# Fitting an antibody to the glycine cleavage system H protein

Small side chains and exposed backbone give an antibody little to grip. That was the problem at this site on the glycine cleavage system H protein, where strands and loops rich in alanine, glycine and serine mix with a few larger hydrophobic and charged residues. All structures and outcomes here were predicted by computer, not measured at the bench.

Target sequence: MLAPPRTHEHSGATMPSPSTCRYTDSHEWFLPEGDTVKVGITQFAANELTDITFVGMKPAGTAVSSGSSLGEVESVKTTSDIYSVLAGTIVEINAAAANDPSLLNSDPFGKGWLVKLKVSDTTALTRLMDSATYDAKHPVD

Starting antibody variable domains: VH: QITLKESGPTLVKPTQTLTLTCTFSGFSLSTDDVIISWIRQPPGKALEWLASIDQYDEKLYNPSLKSRLTVTKDTSKNQVVLTMTNMDPVDTATYYCARFDESGLGYWGQGTLVTVSS VL: DIQMTQSPSSLSTSVGDRVTITCRASQDISKKLAWYQQKPGKAPKLLIYDATNLYSGVASRFSGSGSGTDFTFTISSLQPEDVATYFCQQYMFFPWTFGQGTKLEIK

This is the structural model for those sequences.
């Protein structure tokens, strides 16, 4: 019988935020994938919220302006809106995250993604933080 | 007060191009966060989504029909236009335009029946 | 594409009866499901959105329940004006997809 390796308990070391994403001060990440942009929250944001209990993203077909809410997440501490830096239309919502919000805590850059946006203008991404800048501003405690 | 209305030919021949216009009032695609969609219904069959367009000119097409569809808008005229090429008798359907917002497809035109027949 | 399967395909019942129609999605769509009423020769009318929310101006005898893959639409007490075909629609993913409908008649 093989047990999985035990993970080391966090002691102040952090996993770097992915270098393929761009980051906001409100803790969203944006990842261009072909003609869509995937959106989620960072590990820092998930840790600050603590246990995430609800994910409520707006429907596929929702048009959003730059800076508008894509939906909300709820934790044991608070409810937070998820904002888009990009104008566009939601074309896909992550069913797995809606069904199991704890994916935002355990795998925020992978299985915990939130929506995909169809966008015509991605130039706003070039003004966002890279991972090194974001991680320096938001160290995980 | 929000209305949509489809206009265009009701009879086309096989291989012809269909052009339908959706004229709407009570909202604006230049300022409102809504999406206008084309949806068709063959007689006695399910609704089928065709295409959508938003205020940012982002266009979405049903992948099964993408090569045949073009959607455009004219915000000064409050119009959205669907073009569908190479019509075939199986494309006989009622064609609707509808407005989607966060509550779903709450506003529909009356629909226009398009018959494809030689 | 998400396949939406409705049951039954048709149903004949009496005024005052409780009516139940089901819709099954081929993948998890959370609560991103709407129900529409369509009378012959007319456009669909939105009744229920997000699986459970009554659309503005819709009679309270209409309701919806479910999440994930299995959804139910209910008319608590059938009225004569409820004769129509009823459709579900998912809006979790593009392309949007619709059920084939349930034709409701009064015997």
């Amino acid at each position: 019988m093989l047990a999985p390796p035990r993970t080391h308990e966090h002691s102040g070391a952090t996993m770097p935020s992915p270098s393929t994403c761009r980051y906001t001060d409100s803790h969203e990440w944006f990842l261009p994938e072909g003609d869509t942009v995937k959106v989620g929250i960072t590990q820092f944001a998930a840790n600050e919220l603590t246990d995430i209990t609800f994910v409520g993203m707006k429907p596929a077909g929702t048009a959003v302006s730059s800076g508008s809410s894509l939906g909300e997440v709820e934790s044991v501490k608070t409810t937070s809106d998820i904002y888009s830096v990009l104008a566009g239309t939601i074309v896909e919502i992550n069913a797995a995250a809606a069904n199991d919000p704890s994916l935002l805590n355990s795998d925020p850059f992978g299985k915990g993604w939130l929506v995909k946006l169809k966008v015509s203008d991605t130039t706003a991404l070039t003004r966002l933080m890279d991972s090194a800048t974001y991680d320096a501003k938001h160290p995980v405690d | 007060q929000i209305t949509l209305k489809e206009s265009g030919p009701t009879l086309v021949k096989p291989t012809q191009t269909l052009t339908l216009t959706c004229t709407f009032s009570g909202f604006s695609l230049s300022t409102d966060d809504v999406i206008i969609s084309w949806i068709r219904q063959p007689p006695g069959k399910a609704l089928e989504w065709l295409a959508s367009i938003d205020q940012y000119d982002e266009k979405l097409y049903n992948p099964s029909l993408k090569s045949r569809l073009t959607v455009t808008k004219d915000t000064s005229k409050n119009q959205v236009v669907l073009t569908m090429t190479n019509m075939d008798p199986v494309d006989t359907a009622t064609y609707y335009c509808a407005r989607f917002d966060e509550s779903g497809l709450g506003y529909w035109g009356q629909g226009t029946l398009v018959t494809v027949s030689s | 594409d998400i396949q939406m399967t409705q049951s039954p395909s048709s149903l004949s019942t009496s005024v005052g009866d409780r009516v139940t129609i089901t819709c099954r999605a081929s993948q998890d769509i959370s609560k991103k499901l709407a129900w529409y009423q369509q009378k012959p020769g007319k456009a669909p009318k939105l009744l229920i959105y997000d699986a459970t929310n009554l659309y503005s101006g819709v009679a309270s005898r209409f309701s919806g329940s479910g999440s994930g893959t299995d959804f139910t639409f209910t008319i608590s007490s059938l009225q004569p004006e409820d004769v129509a075909t009823y459709f579900c629609q998912q809006y979790m993913f593009f392309p949007w997809t619709f059920g084939q409908g349930t034709k409701l008649e009064i015997k």

Antibody residues carry the label VH (heavy) or VL (light), and unlabelled residues belong to the target. Numbering is sequential along each chain. Each variant was compared with the reference, meaning the best design up to that point.

1. With VL Y91→E/F94→H, the modelled interface deteriorated sharply. VL Y91 had rested on P59 and VL F94 on A60, G61 and V91, while both hydrogen-bonded to the target through their backbones. The variant had no reliable predicted placement. Polar replacements may suit this nonpolar patch poorly, though neither swap was tested alone.

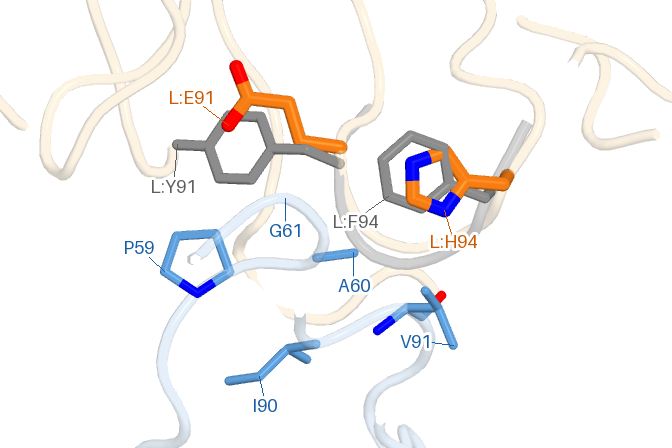
VL Y91→E/F94→H overlaid on the reference pose near P59, A60 and V91, with old side chains gray, new ones orange and target residues blue. Dashes in these pictures mark polar contacts in a single prediction; the description keeps to bonds found in a majority of the models.

2. VH V34→F/D54→R was computed to be strongly unfavorable. VH V34 had only grazed A63, whereas VH D54 had hydrogen-bonded to T89. The complex became too uncertain to interpret, leaving added bulk and reversed charge as possible causes.

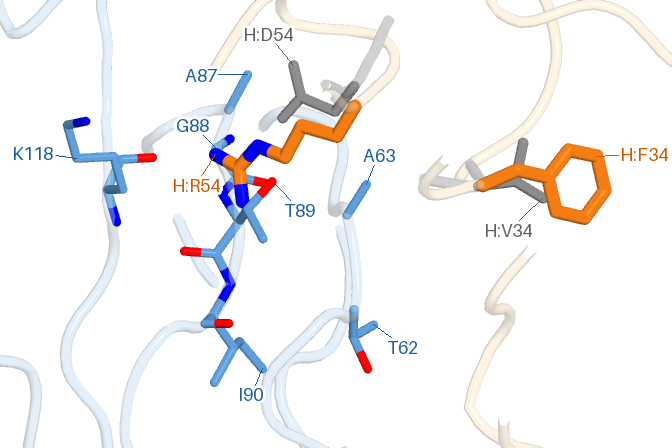
VH V34→F/D54→R overlaid on the reference pose near A63 and T89.

3. Combining VH E102→W with VL M92→F made the modelled interface deteriorate severely. VH E102 had formed a salt bridge with K58, and VL M92 had lain against I93 and A95. No dependable pose emerged. Losing the charge pair, crowding the surface with rings, or both could account for this.

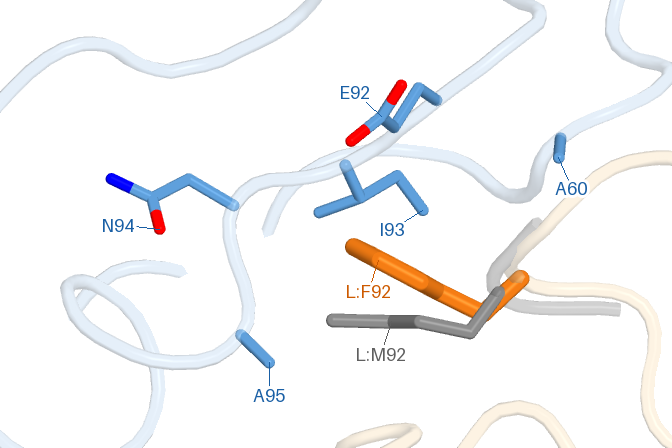
VL M92→F overlaid on the reference pose beside I93 and A95.

4. The pair VH E102→N/VL F94→L was computed to be unfavorable. Asparagine gave up the salt bridge and merely brushed K58, P59 and T62. Leucine kept the packing and backbone hydrogen bond with V91 and still reached G61, but not A60. The missing charge was a plausible cause, although this variant could not separate the swaps.

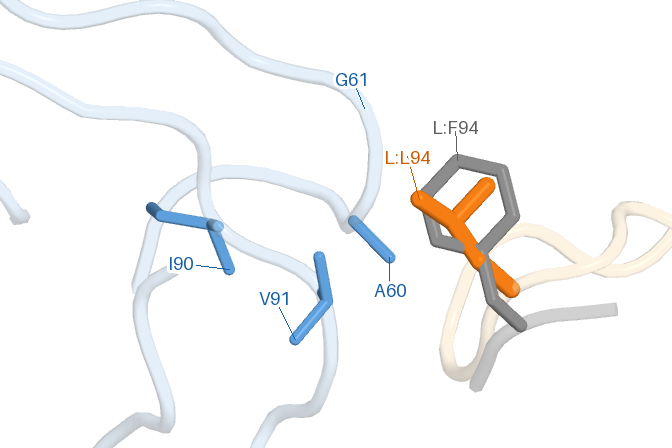
VL F94→L beside A60, G61 and V91.

5. After VH I35→H, the modelled interface deteriorated greatly. The isoleucine had sat against G61, and the variant could not be placed with confidence. Glycine lets a partner approach the backbone closely, so a rigid, polar ring may have been awkward here.

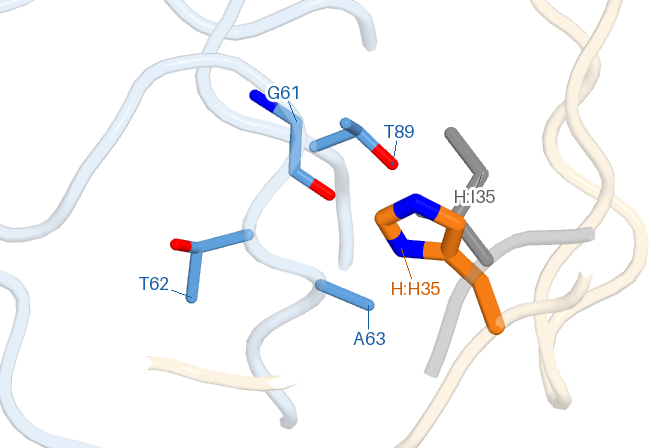
VH I35→H near G61, T62 and A63.

6. With VH E58→V, the modelled interface improved, and this variant became the reference. Glutamate had made a salt bridge with K118 and hydrogen bonds with S120. Valine surrendered these but still lay against K118, V119 and S120. Polar contacts must repay the cost of shedding water, so a compact hydrophobic group may have covered this spot more cheaply.

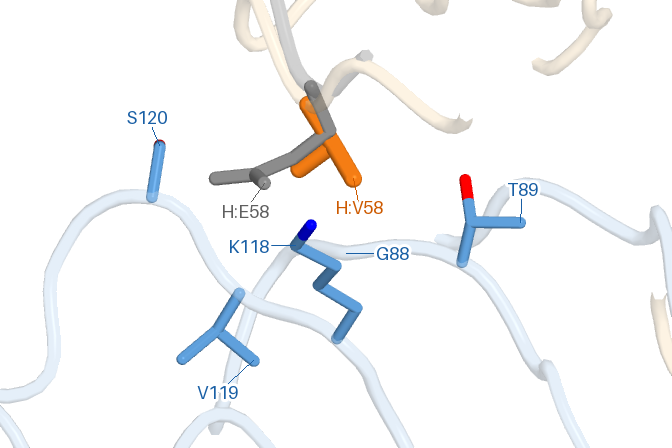
VH E58→V beside K118, V119 and S120.

7. VL K32→R was computed to be unfavorable. Arginine preserved the hydrogen bond to the M57 backbone and the contact with P59, but lost I93. Elsewhere, VL W96 stopped packing against A60, while VH Y56 gained a hydrogen bond to the S65 backbone. The charge was unchanged, which suggests that arginine's broader tip fitted less well.

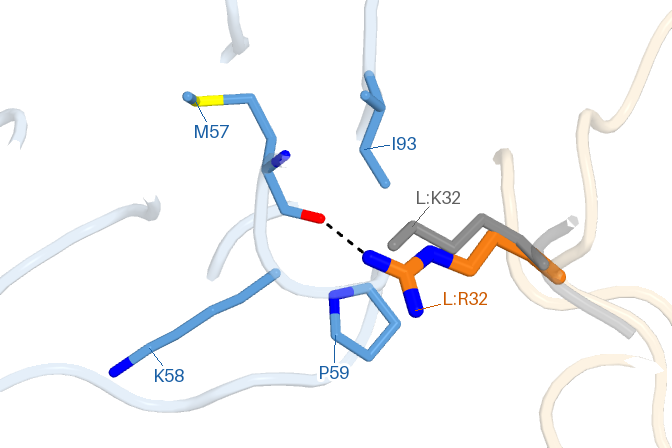
VL K32→R among M57, P59 and I93.

8. For VH D54→S/L60→F, the computed effect was highly unfavorable. The aspartate had hydrogen-bonded to T89, and the leucine had touched V91 and K118. Serine might fall short of T89, or phenylalanine might crowd the strands, but there was no trustworthy pose to check either idea against.

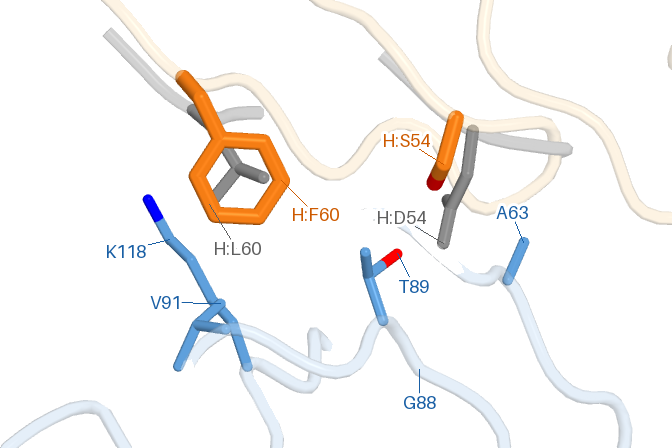
VH D54→S/L60→F near T89, V91 and K118.

9. VH I35→N/Y56→L left the modelled interface about level, and neither swap was kept. Asparagine replaced packing against G61 with a hydrogen bond to its backbone. Leucine held on to A87 and traded S65 and S120 for A63 and G88. Among other shifts, VL M92 lost its backbone hydrogen bond with I93. Gains and losses apparently cancelled.

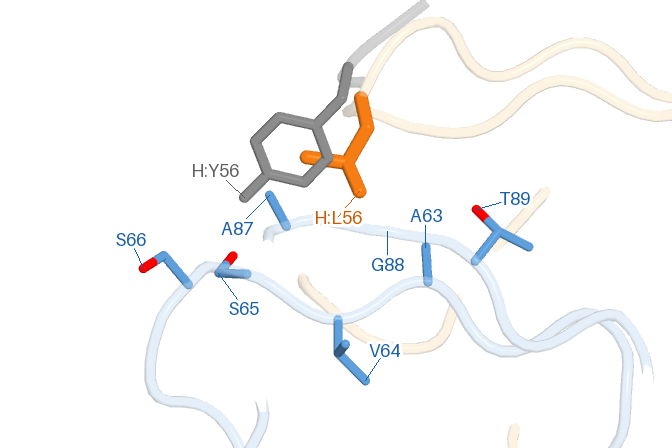
VH Y56→L near A63, S65, A87 and G88.

10. With VH E102→D/VL F93→Q, the modelled interface deteriorated steeply. The original residues had contacted K58 and E92, respectively, and the variant's placement was uncertain. Aspartate keeps the charge but is one carbon shorter, so reach toward K58 may have mattered. The glutamine could also have contributed.

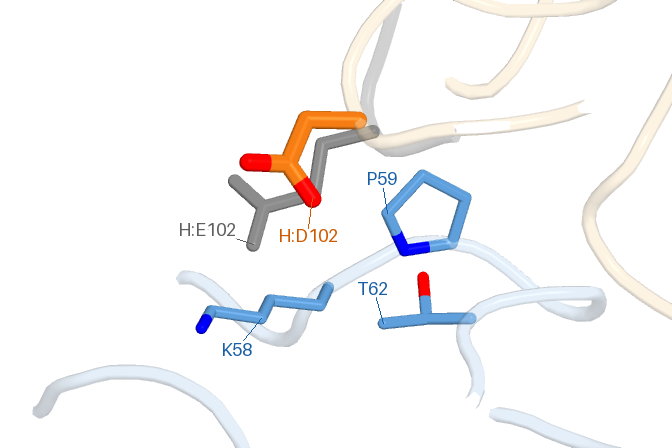
VH E102→D overlaid on the reference pose near K58, P59 and T62.

11. VH E102→Y alone was computed to be very unfavorable. It removed the acid that had paired with K58, and no convincing pose remained. Every variant that replaced this glutamate had fared poorly, and this one isolated the position. A preference for a negative charge on a long, flexible arm would fit them all.

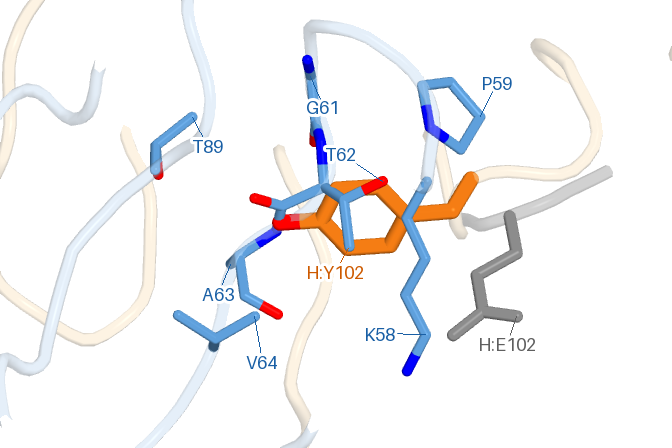
VH E102→Y overlaid on the reference pose near K58, P59 and G61.

12. Following VH V58→Y, the modelled interface deteriorated drastically. Valine had fitted against K118, V119 and S120, whereas tyrosine gave no reliable arrangement. Since both glutamate and valine had been accommodated, the ring's bulk was the likely difficulty.

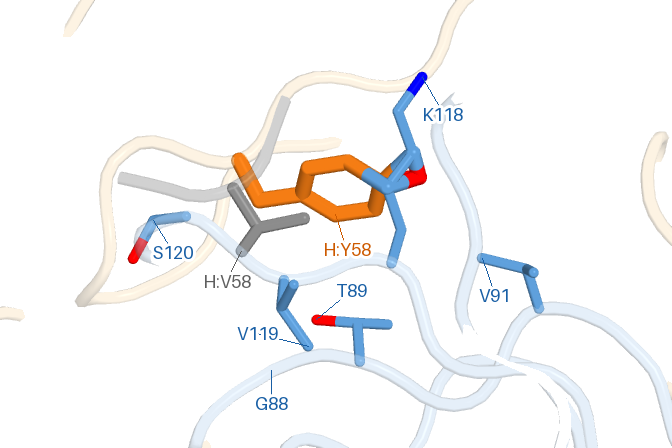
VH V58→Y beside K118, V119 and S120.

13. VH K59→Q/VL F94→L was computed to be favorable, and both swaps entered the reference. Glutamine's backbone kept the hydrogen bond to K118. Leucine retained the packing and backbone bond with V91 but let go of A60 and G61. Meanwhile, VH L60 moved from V91 to T89, and VL K32 lost P59. These contacts did not explain the gain or single out either swap. Leucine's presence here did, however, point toward VH E102→N as the liability in variant 4.

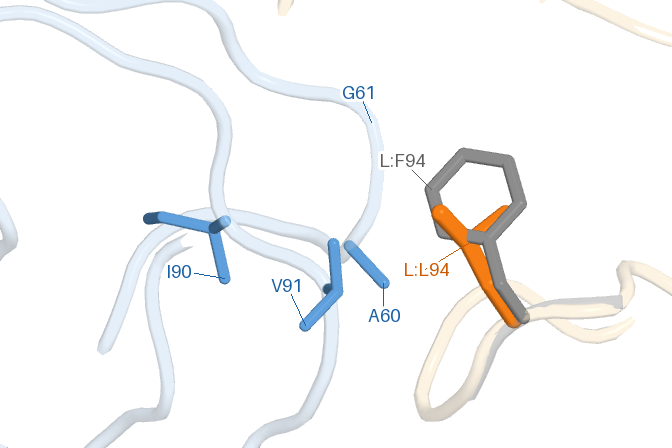
VL F94→L near G61, I90 and V91.

14. When VH I35→H was tried on the updated reference, the modelled interface deteriorated. Histidine only skimmed G61, where isoleucine had packed. The surroundings shifted too: VH F100 lost P59 and VH L60 lost K118, although VL K32 and VL M92 picked up P59. Together with variant 5, this suggested a poor fit for the ring in either background.

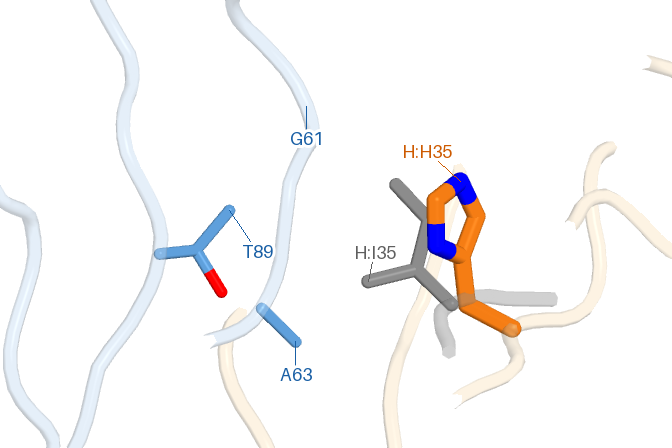
VH I35→H near G61, A63 and T89.

15. The swap VL F93→K improved the modelled interface and was carried forward. Both side chains lay against E92, and elsewhere VH Y56 lost its backbone hydrogen bond to S120. A positive side chain probably complemented the acidic neighbor better than an aromatic ring did, though no salt bridge appeared.

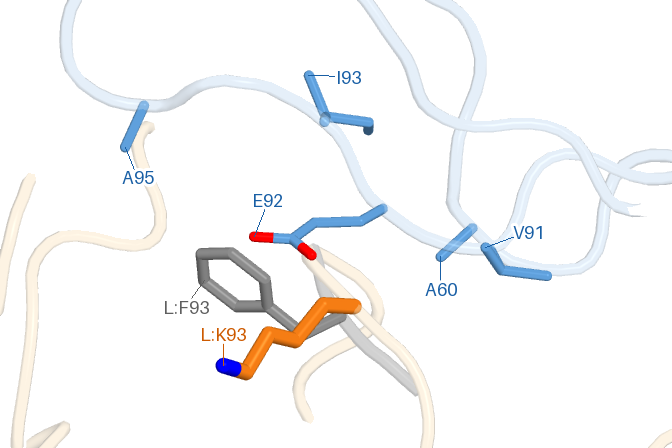
VL F93→K beside V91, E92 and I93.

16. VL S30→M was computed to be roughly neutral, so the reference stood. Serine had scarcely reached A98, while methionine settled against both A95 and A98. VH K66 also gained a salt bridge with D35, and VL K32 regained P59. The extra contacts brought no clear benefit, perhaps because immobilizing flexible side chains has its own cost.

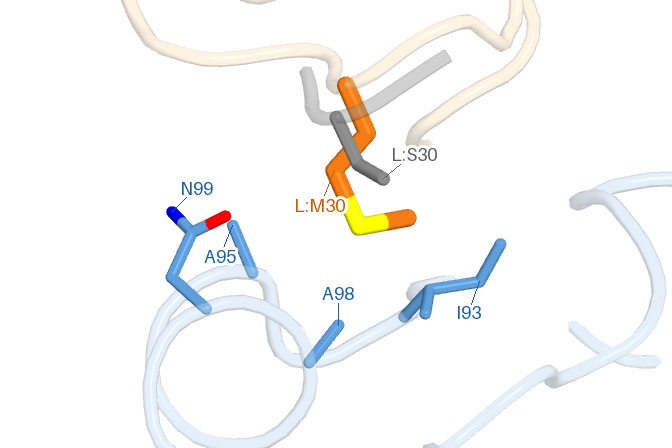
VL S30→M near A95, A98 and N99.

17. With VL D28→S, the modelled interface held steady, and the swap was not retained. Serine preserved the hydrogen bond to N99 but lost the packing against A95, while VH D33 gained contact with A63. A negative charge seemed dispensable at this position.

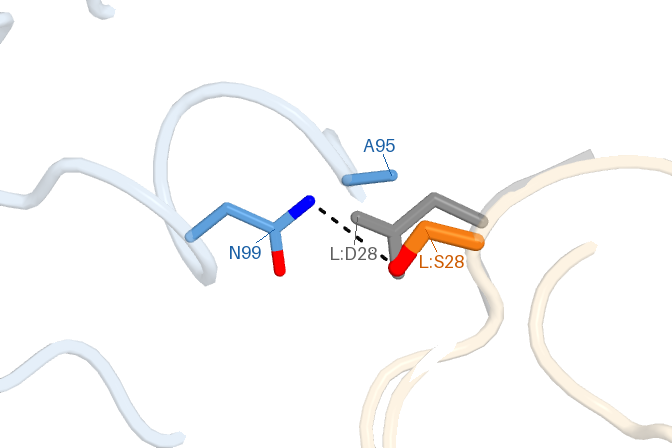
VL D28→S beside A95 and N99.

The best design overall was variant 15, carrying VH E58→V/K59→Q and VL F93→K/F94→L. Its modelled interface was greatly improved over the start and was predicted with confidence.

Final sequences: VH: QITLKESGPTLVKPTQTLTLTCTFSGFSLSTDDVIISWIRQPPGKALEWLASIDQYDVQLYNPSLKSRLTVTKDTSKNQVVLTMTNMDPVDTATYYCARFDESGLGYWGQGTLVTVSS VL: DIQMTQSPSSLSTSVGDRVTITCRASQDISKKLAWYQQKPGKAPKLLIYDATNLYSGVASRFSGSGSGTDFTFTISSLQPEDVATYFCQQYMKLPWTFGQGTKLEIK

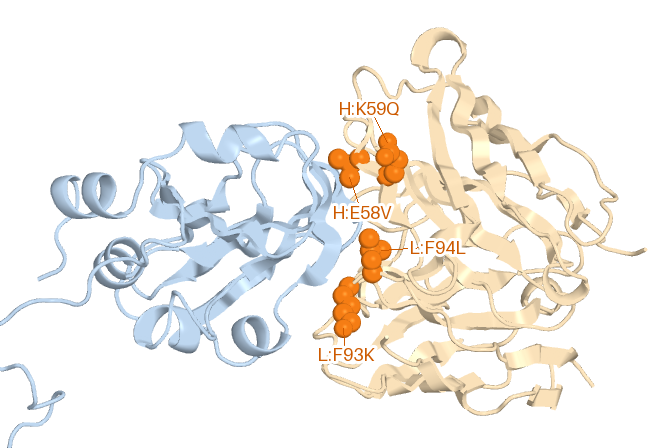
The final complex, with the target pale blue, the antibody pale orange and side chains that differ from the start as orange spheres.

What does this target want from a binder? The predictions favored close backbone pairing, with VL Y91, VL M92 and VL L94 hydrogen-bonded to A60, I93 and V91, respectively. Around these bonds, VL Y91, VL W96, VH F100 and VH I35 covered P59 and G61 with largely nonpolar surfaces, and VH D54 supplied a hydrogen bond to T89.

Charge was favored selectively: glutamate at VH 102 opposite K58, lysine at VL 93 beside E92, and lysine rather than arginine at VL 32. Near K118, compact valine at VH 58 was preferred even to a salt bridge. Glutamine at VH 59 and leucine at VL 94 were supported only as a pair.

The predictions argued against histidine at VH 35 and tyrosine at VH 58 or VH 102. They also disfavored polar replacements made together at VL 91 and VL 94, and both paired swaps that removed VH D54. Overall, they favored side chains matched to the local space and charge over added bulk or extra contacts.